Researcher: The target is an inhibitor I9 domain-containing protein from Nocardia: MQNDSTVFRVRFIPLIDKPSGEDESEFTSRLKSVGAMVIYGEYPDAVTIGATTQAADHIAELPFVRTVDVVIED

The starting design is an antibody Fv: VH: QVQLVQSGAEVVKPGASVKVSCKASGYTFTSYLLHWVRQAPGQGLEWIGSISPKFEMANYAQKFQGRATLTVDTSISTAYMELSRLRSDDTAVYYCTRNSGDYFLYMVVWGKGTTVTVSS VL: DIVMTQTPLSLSVTPGQPASISCKSSQSLLNEYGKYFLSWYLQKPGQSPQSLIYKADKRASGVPDRFSGSGSGTDFTLKISRVEAEDVGVYYCGQGLFFNLTFGSGTKVEIK

This is the structural model for those sequences.
């Protein structure tokens, strides 16, 4: 079975009253644990990643992640 | 203007290590993926690995796993590629290149290359 | 690793004539969302490589419209509708499926 890897855009919901950098540290840990690759961007801006669909779903589970969308071309 | 300025040519002995630098300017260094690609004399292109500077996450070609180390110093907007246990077939021009924003294979800016010669 | 096979290895073209370069991958490079993982690069004599085509058929910034990419799955083609002197160099395809790059061996294009 071939793994599907593609490019996703991650958008965030910054949580009010959270310590500075905590969400980014948790995001970084999740990226490493699922083996995603960061292509472009920084928190709180959109971050573009390379990942399998399964990895992207795990990233979408983070409470401060608003959306994880496939970058679909014109 | 976006630039990648690489360190100068190196002549090293077999078994040694080399560390090539790539200083970036004209853009937000931490936001963009960098690739390292080499080219032996008269040969084609060979990918070594890539690094995300903000997250300090590197990915390597299998051939270079355990020998290549990609790092960054974000305070001076500089990326490094270190290659250990050098052999004569590591003689090549080593390029750094900055990716586009969204596309892994779209390398928008290339350094001019660093010639590494492994000679006894 | 995915092997990229380029043909021909060299190509001698009369100025103004078309050229076509083939790149074949050992497995499909498509996913359900498109052609993200095939690119073409040009290295002119004495220069660093430069991006030419990304996503199989999109021209990189500043690349003239005489360059076009096509193909899908395992078979990809770069076409130059009218070769000019500035097009001389070595052309490489590259794939990045699973975010691990491999390049074809290159096709040298020269003017006869």
């Amino acid at each position: 079975m071939q793994n599907d890897s593609t490019v996703f855009r991650v958008r965030f919901i910054p949580l009010i009253d959270k310590p500075s950098g905590e969400d980014e540290s948790e995001f970084t840990s999740r990226l490493k644990s699922v083996g995603a690759m960061v292509i472009y961007g920084e928190y709180p801006d959109a971050v573009t990643i390379g990942a399998t669909t399964q990895a992207a779903d795990h990233i979408a589970e983070l409470p401060f992640v608003r959306t994880v969308d496939v970058v679909i071309e014109d | 203007q976006v630039q990648l300025v690489q360190s100068g040519a190196e002549v090293v002995k077999p078994g040694a290590s080399v560390k090539v630098s790539c200083k970036a300017s004209g853009y937000t260094f931490t936001s963009y993926l960098l690739h390292w690609v080499r080219q032996a004399p008269g040969q084609g292109l060979e990918w070594i690995g890539s690094i995300s500077p903000k997250f300090e996450m590197a990915n390597y070609a299998q051939k270079f796993q355990g020998r290549a180390t990609l790092t960054v110093d974000t305070s001076i907007s500089t990326a490094y590629m270190e290659l250990s246990r050098l052999r004569s077939d590591d003689t090549a021009v080593y390029y750094c290149t900055r990716n586009s924003g969204d596309y892994f294979l779209y390398m928008v800016v290339w350094g001019k290359g660093t010639t590494v010669t492994v000679s006894s | 690793d995915i092997v990229m096979t380029q043909t021909p290895l060299s190509l001698s073209v009369t100025p103004g004539q078309p050229a076509s370069i083939s790149c074949k991958s050992s497995q499909s490079l498509l996913n359900e969302y498109g052609k993200y993982f095939l690119s073409w690069y040009l290295q002119k004599p004495g220069q660093s490589p430069q991006s030419l085509i990304y996503k199989a058929d999109k021209r990189a910034s500043g690349v003239p419209d005489r360059f076009s990419g096509s193909g899908s799955g395992t078979d990809f083609t770069l076409k130059i509708s009218r070769v000019e002197a500035e097009d001389v160099g070595v052309y490489y395809c590259g794939q990045g499926l699973f975010f691990n790059l491999t390049f074809g061996s290159g096709t040298k294009v020269e003017i006869k």

How does it sit?

Modeller: Every structure and binding outcome here is predicted, not measured. Numbering runs sequentially along each chain, and binder residues are marked VH or VL.

VH Ser31 and Leu33 make backbone hydrogen bonds with target Gly41 and Ile39. VH Phe55 and Met57 rest against the target helix around Leu31, while VH Asp102 forms a salt bridge with target Arg9. VL Phe99 covers a strand surface including target Val7, Met37 and Gly50.

Researcher: In the first round, how does VH Ser31 to Lys fare?

Modeller: It is predicted to fare better and becomes the running best. Lysine keeps the backbone bond to target Gly41, trading hydrogen bonds to Glu42 for packing there and a salt bridge with Asp45. A long, positive side chain probably suits this acidic loop.

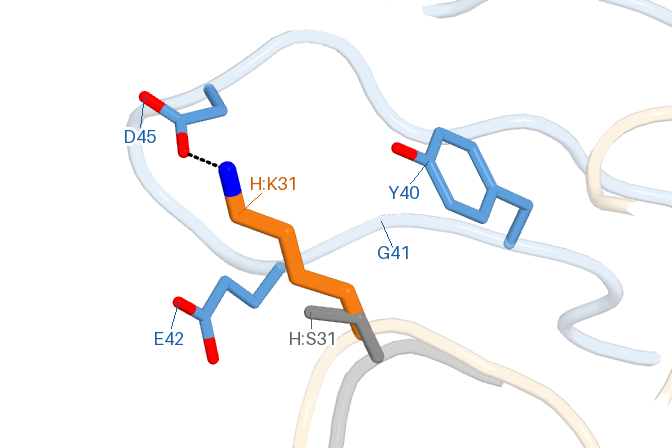
VH Ser31 to Lys, with the old side chain gray, the new orange, and target Tyr40, Gly41, Glu42 and Asp45 blue. Here and below, any dashes link polar atoms that lie close in one sampled model; the description keeps to bonds found in a majority of the models.

Researcher: Is VH Thr30 to Ser with VH Gly101 to Pro a downgrade?

Modeller: Yes, a predicted downgrade. Serine preserves the hydrogen bond to target Glu42, and proline leans on target Tyr40, which glycine only grazed. Elsewhere, packing against target Thr48 and Ile39 diminishes. Neither substitution can be blamed alone.

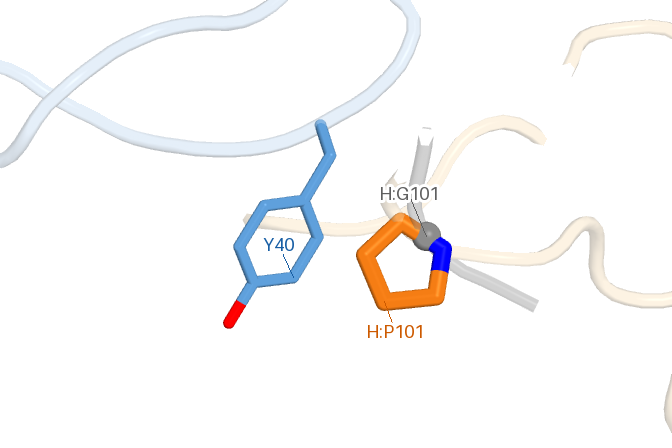
VH Gly101 to Pro beside target Tyr40.

Researcher: What is the impact of VH Phe55 to Lys on binding?

Modeller: Strongly negative, the prediction suggests. The ring lay against target Phe27, Thr28, Leu31, Val38, Glu42 and Val47; lysine retains only Thr28. This largely hydrophobic pocket probably accommodates a charge poorly.

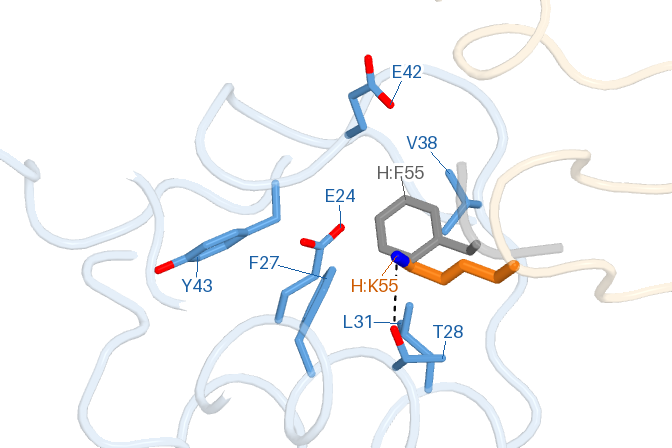
VH Phe55 to Lys among target Phe27, Thr28, Leu31 and Val38.

Researcher: How does VH Met57 to Phe fare?

Modeller: Far worse, as modelled. Methionine's contacts with target Leu31 and Lys32 give way to a light brush with Ala36 and Met37, and VH Phe55 loses target Phe27 and Glu42. In these surroundings, the new ring seems to unsettle its neighbour.

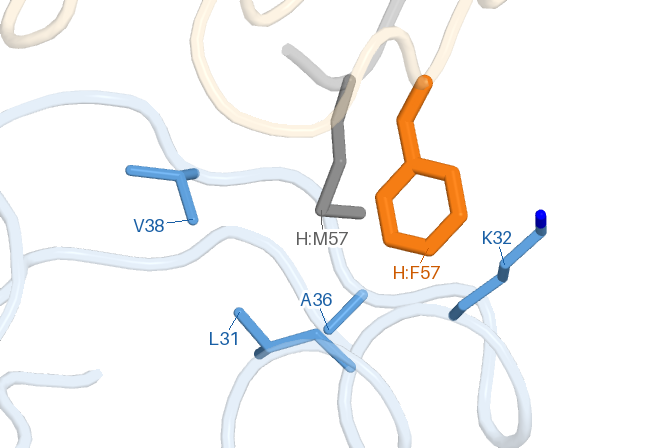
VH Met57 to Phe near target Leu31, Lys32, Ala36 and Val38.

Researcher: Is combining VH Lys31 to Thr, VL Lys55 to Tyr and VL Phe99 to Arg a downgrade?

Modeller: Yes, a large predicted one. Threonine loses the bridge to target Asp45, VL position 55 stays marginal, and arginine finds no stable partner where phenylalanine covered the strands. Losing that hydrophobic cover plausibly hurts, though its effect is not isolated.

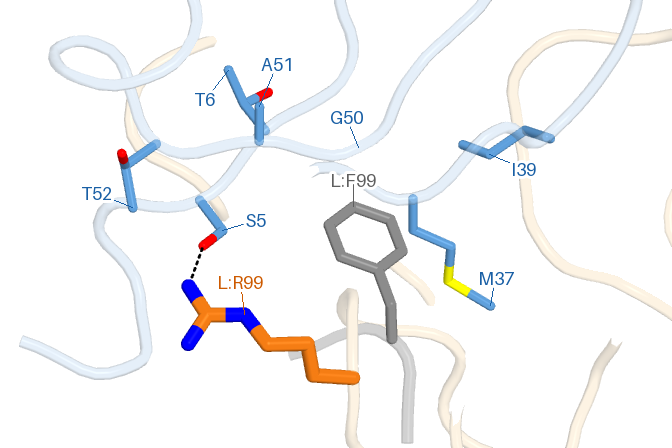
VL Phe99 to Arg near target Thr6, Met37, Ile39 and Gly50.

Researcher: What impact do VH Ser52 to Ala and VH Gly101 to Lys have together?

Modeller: A negative one is expected. Alanine touches target Val38 as serine did, and lysine gains packing against target Tyr40. However, VH Asp102 loses target Thr48 and VL Phe99 loses target Ile39, so the cost may be indirect.

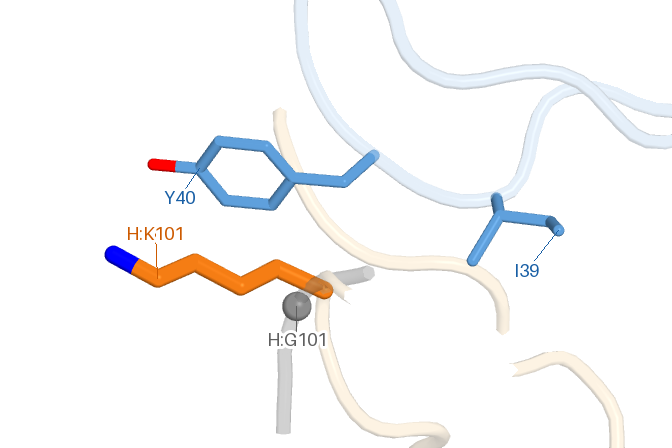
VH Gly101 to Lys beside target Ile39 and Tyr40.

Researcher: How do VH Asn59 to Asp, VL Asn31 to Phe and VL Lys55 to Arg fare?

Modeller: Far worse in the prediction, which cannot place this variant reliably, so its contacts are unknown. Previously, VH Asn59 touched target Met37, VL Lys55 grazed target Glu73, and VL Asn31 hydrogen-bonded to target Ser5 and Thr6. A phenylalanine side chain cannot make those bonds, which may contribute.

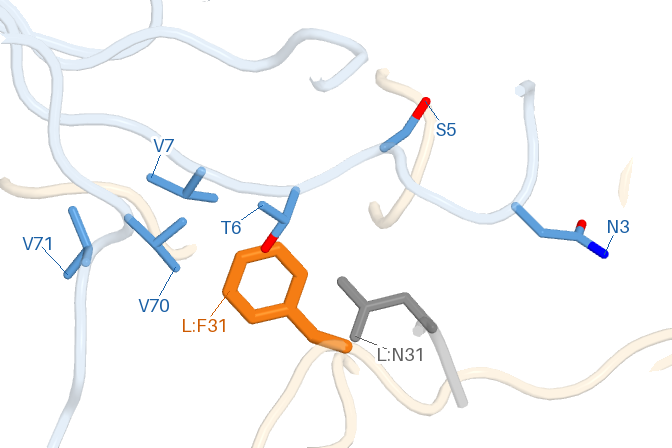
VL Asn31 to Phe, overlaid on the earlier design's pose, near target Ser5 and Thr6.

Researcher: Should VH Tyr32 to Val, VH Asp102 to Trp and VL Tyr33 to Asn count as a downgrade?

Modeller: Yes, a steep computed downgrade. Valine still meets target Tyr40, but tryptophan forfeits the salt bridge to target Arg9 and hydrogen bond to Thr48. Asparagine only skims target Thr6 and Val70, where tyrosine packed. These losses could share the blame.

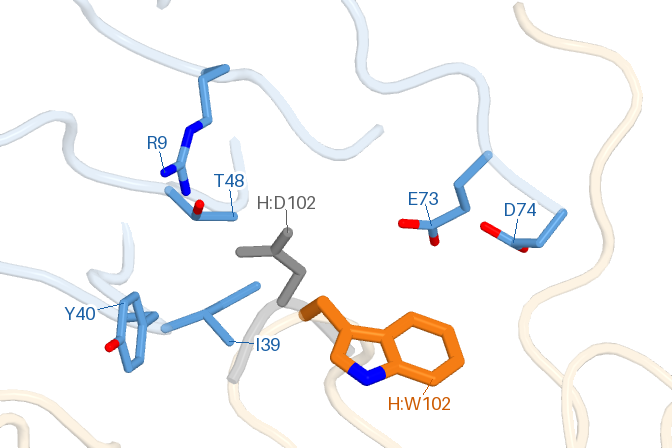
VH Asp102 to Trp near target Arg9, Ile39, Thr48 and Glu73.

Researcher: What is the impact of VH Leu33 to Gly with VL Phe98 to His?

Modeller: Strongly negative, by prediction. Glycine offers a backbone bond to target Ile39 but loses leucine's packing against Met37 and Ile39. Histidine exchanges contact with target Gln2 for a hydrogen bond to Ser5. The binder shifts, losing its bridges to target Arg9 and Asp45.

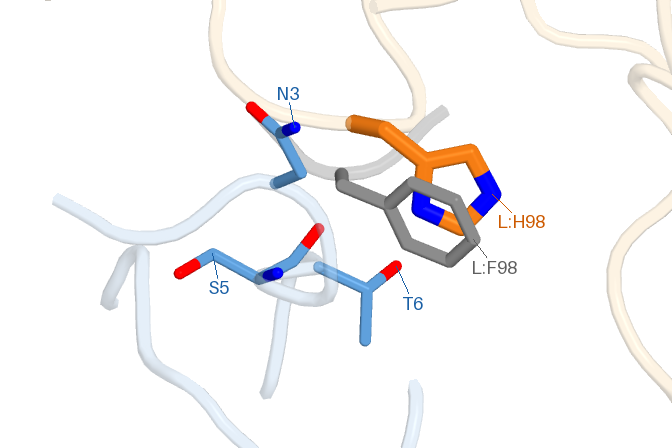
VL Phe98 to His, with the old binder overlaid on the new pose, near target Asn3, Ser5 and Thr6.

Researcher: How does VH Leu33 to Phe fare?

Modeller: It is predicted to fare far worse. The ring still reaches target Met37 and Ile39, but VH Phe104 loses target Met37, and packing against target Glu42 and Thr48 diminishes. The extra bulk may crowd this site.

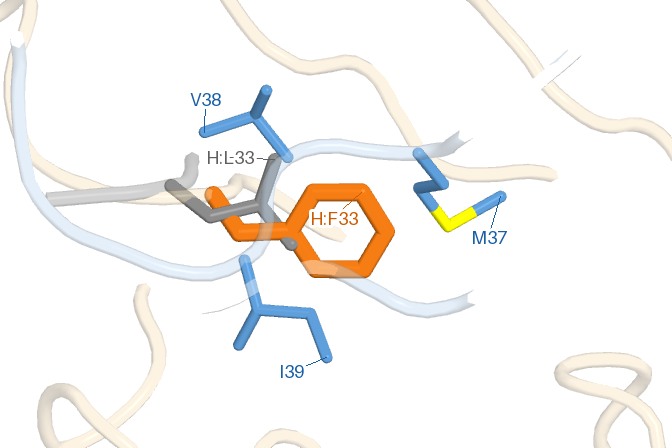
VH Leu33 to Phe beside target Met37, Val38 and Ile39.

Researcher: Are VH Lys54 to Tyr, VH Met57 to Phe and VH Gly101 to Lys together a downgrade?

Modeller: No, a predicted upgrade, and all three join the running best. Tyrosine replaces a salt bridge to target Glu24 with packing and hydrogen bonds to Glu24 and the Tyr43 backbone. Phenylalanine now keeps target Leu31 and Lys32 and adds Gly35 and Ala36. The new lysine meets target Tyr40, although VH Lys31 loses its salt bridge.

The latter two substitutions appeared in losing variants, so context seems to matter. Tyrosine may help the loop settle, but it is not tested alone.

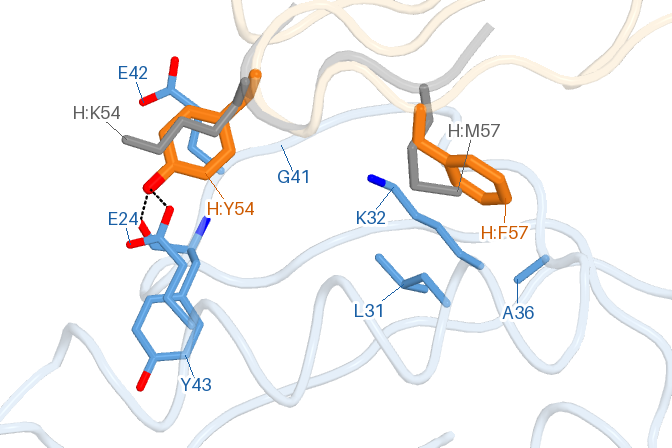
VH Met57 to Phe and VH Lys54 to Tyr near target Glu24, Leu31, Lys32 and Tyr43.

Researcher: What impact does VH Lys31 to His have?

Modeller: A strongly negative one is predicted. Histidine keeps lysine's contacts and adds a hydrogen bond to target Glu42, while VH Thr30 loses its own and VH Asp102 loses its bond to target Thr48. The contacts hardly explain so large a drop; losing positive charge might.

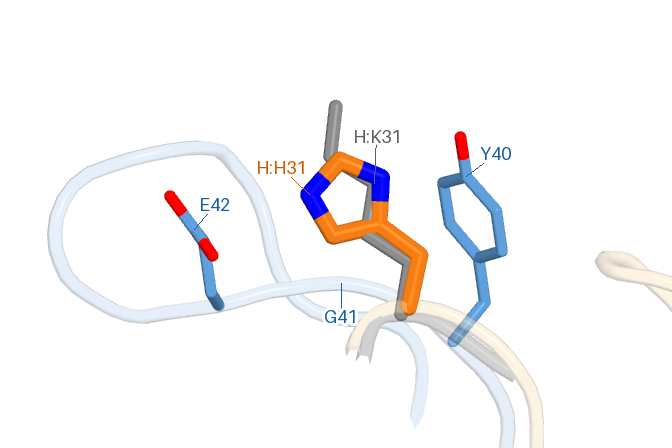
VH Lys31 to His beside target Tyr40, Gly41 and Glu42.

Researcher: How do VH Tyr54 to Phe, VL Tyr54 to Arg and VL Phe99 to Tyr fare?

Modeller: Far worse, as computed. VH Phe54 still packs but cannot hydrogen-bond to target Glu24 or Tyr43. The framework arginine only brushes target Glu73 and Asp74. VL Tyr99 gains bonds to the target backbone but loses target Val7. Either hydroxyl change might be costly.

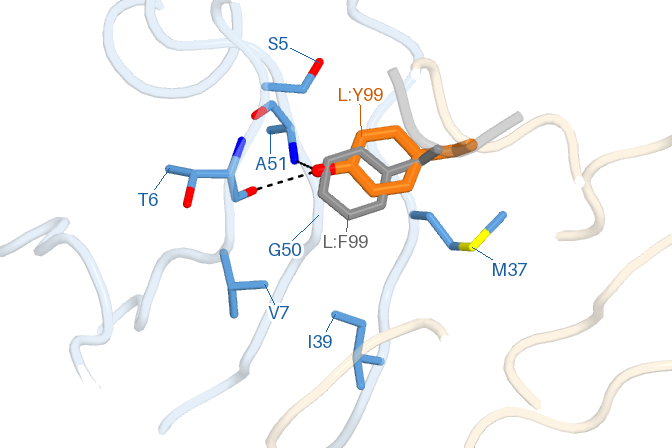
VL Phe99 to Tyr near target Thr6, Val7, Met37 and Ala51.

Researcher: Is VH Ser52 to Ala with VL Glu32 to Ser a downgrade?

Modeller: No, a modelled upgrade, and both are carried forward. Alanine retains target Val38. The new serine removes a negative charge beside target Asp4 and hydrogen-bonds to the Asn3 backbone. Relieved repulsion is a plausible explanation, though the substitutions are not separated.

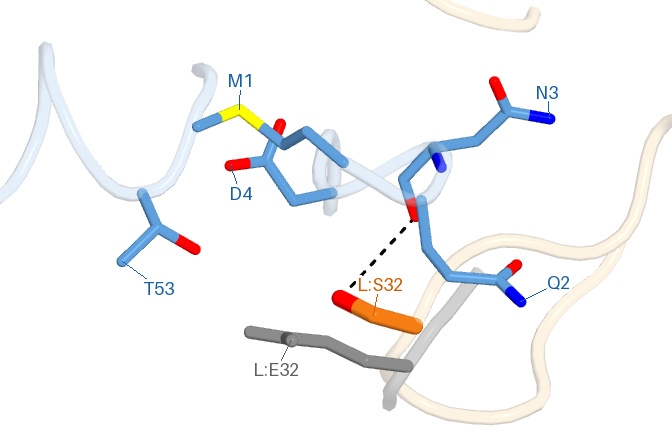
VL Glu32 to Ser near target Gln2, Asn3 and Asp4.

Researcher: What is the impact of VL Phe98 to Asn?

Modeller: Negligible, the prediction suggests, so the running best keeps phenylalanine. Packing against target Asn3 gives way to hydrogen bonds with Gln2 and Ser5, while some contact with target Met37 and Thr6 disappears. The exchange appears roughly even.

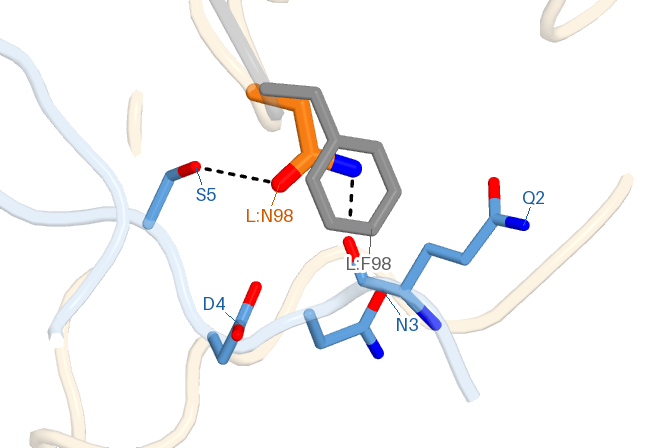
VL Phe98 to Asn near target Gln2, Asn3 and Ser5.

Researcher: Which design is best overall?

Modeller: The one carrying VH Lys31, Ala52, Tyr54, Phe57 and Lys101 with VL Ser32. It is predicted to be far better than the start, with a confidently modelled interface: VH: QVQLVQSGAEVVKPGASVKVSCKASGYTFTKYLLHWVRQAPGQGLEWIGSIAPYFEFANYAQKFQGRATLTVDTSISTAYMELSRLRSDDTAVYYCTRNSKDYFLYMVVWGKGTTVTVSS VL: DIVMTQTPLSLSVTPGQPASISCKSSQSLLNSYGKYFLSWYLQKPGQSPQSLIYKADKRASGVPDRFSGSGSGTDFTLKISRVEAEDVGVYYCGQGLFFNLTFGSGTKVEIK

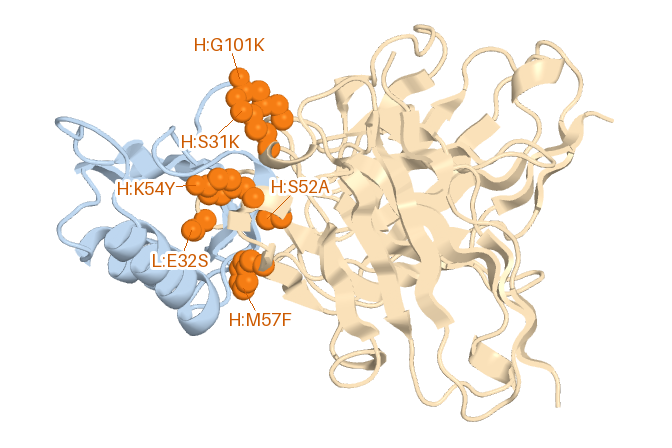
The final complex, with the target pale blue, the binder pale orange and substituted side chains as orange spheres.

Researcher: What does this target want from a binder?

Modeller: The predictions favor a fitted hydrophobic core: VH Phe55 against target Phe27 and Val38, medium-sized VH Leu33 with VH Phe104 over target Met37 and Ile39, and VL Phe99 across the strands. VH Phe57 is favored only in company, here with VH Tyr54 and Lys101.

Around that core, they favor positive VH Lys31 by the acidic loop, hydrogen-bonding VH Tyr54 at target Glu24, and negative VH Asp102 facing target Arg9. Near the target's N-terminus, they favor VL Asn31, neutral Ser32 and aromatic Tyr33. Much of this comes from combined substitutions. The clearest things to avoid are lysine at VH 55, phenylalanine at VH 33, histidine at VH 31, and phenylalanine introduced alone at VH 57.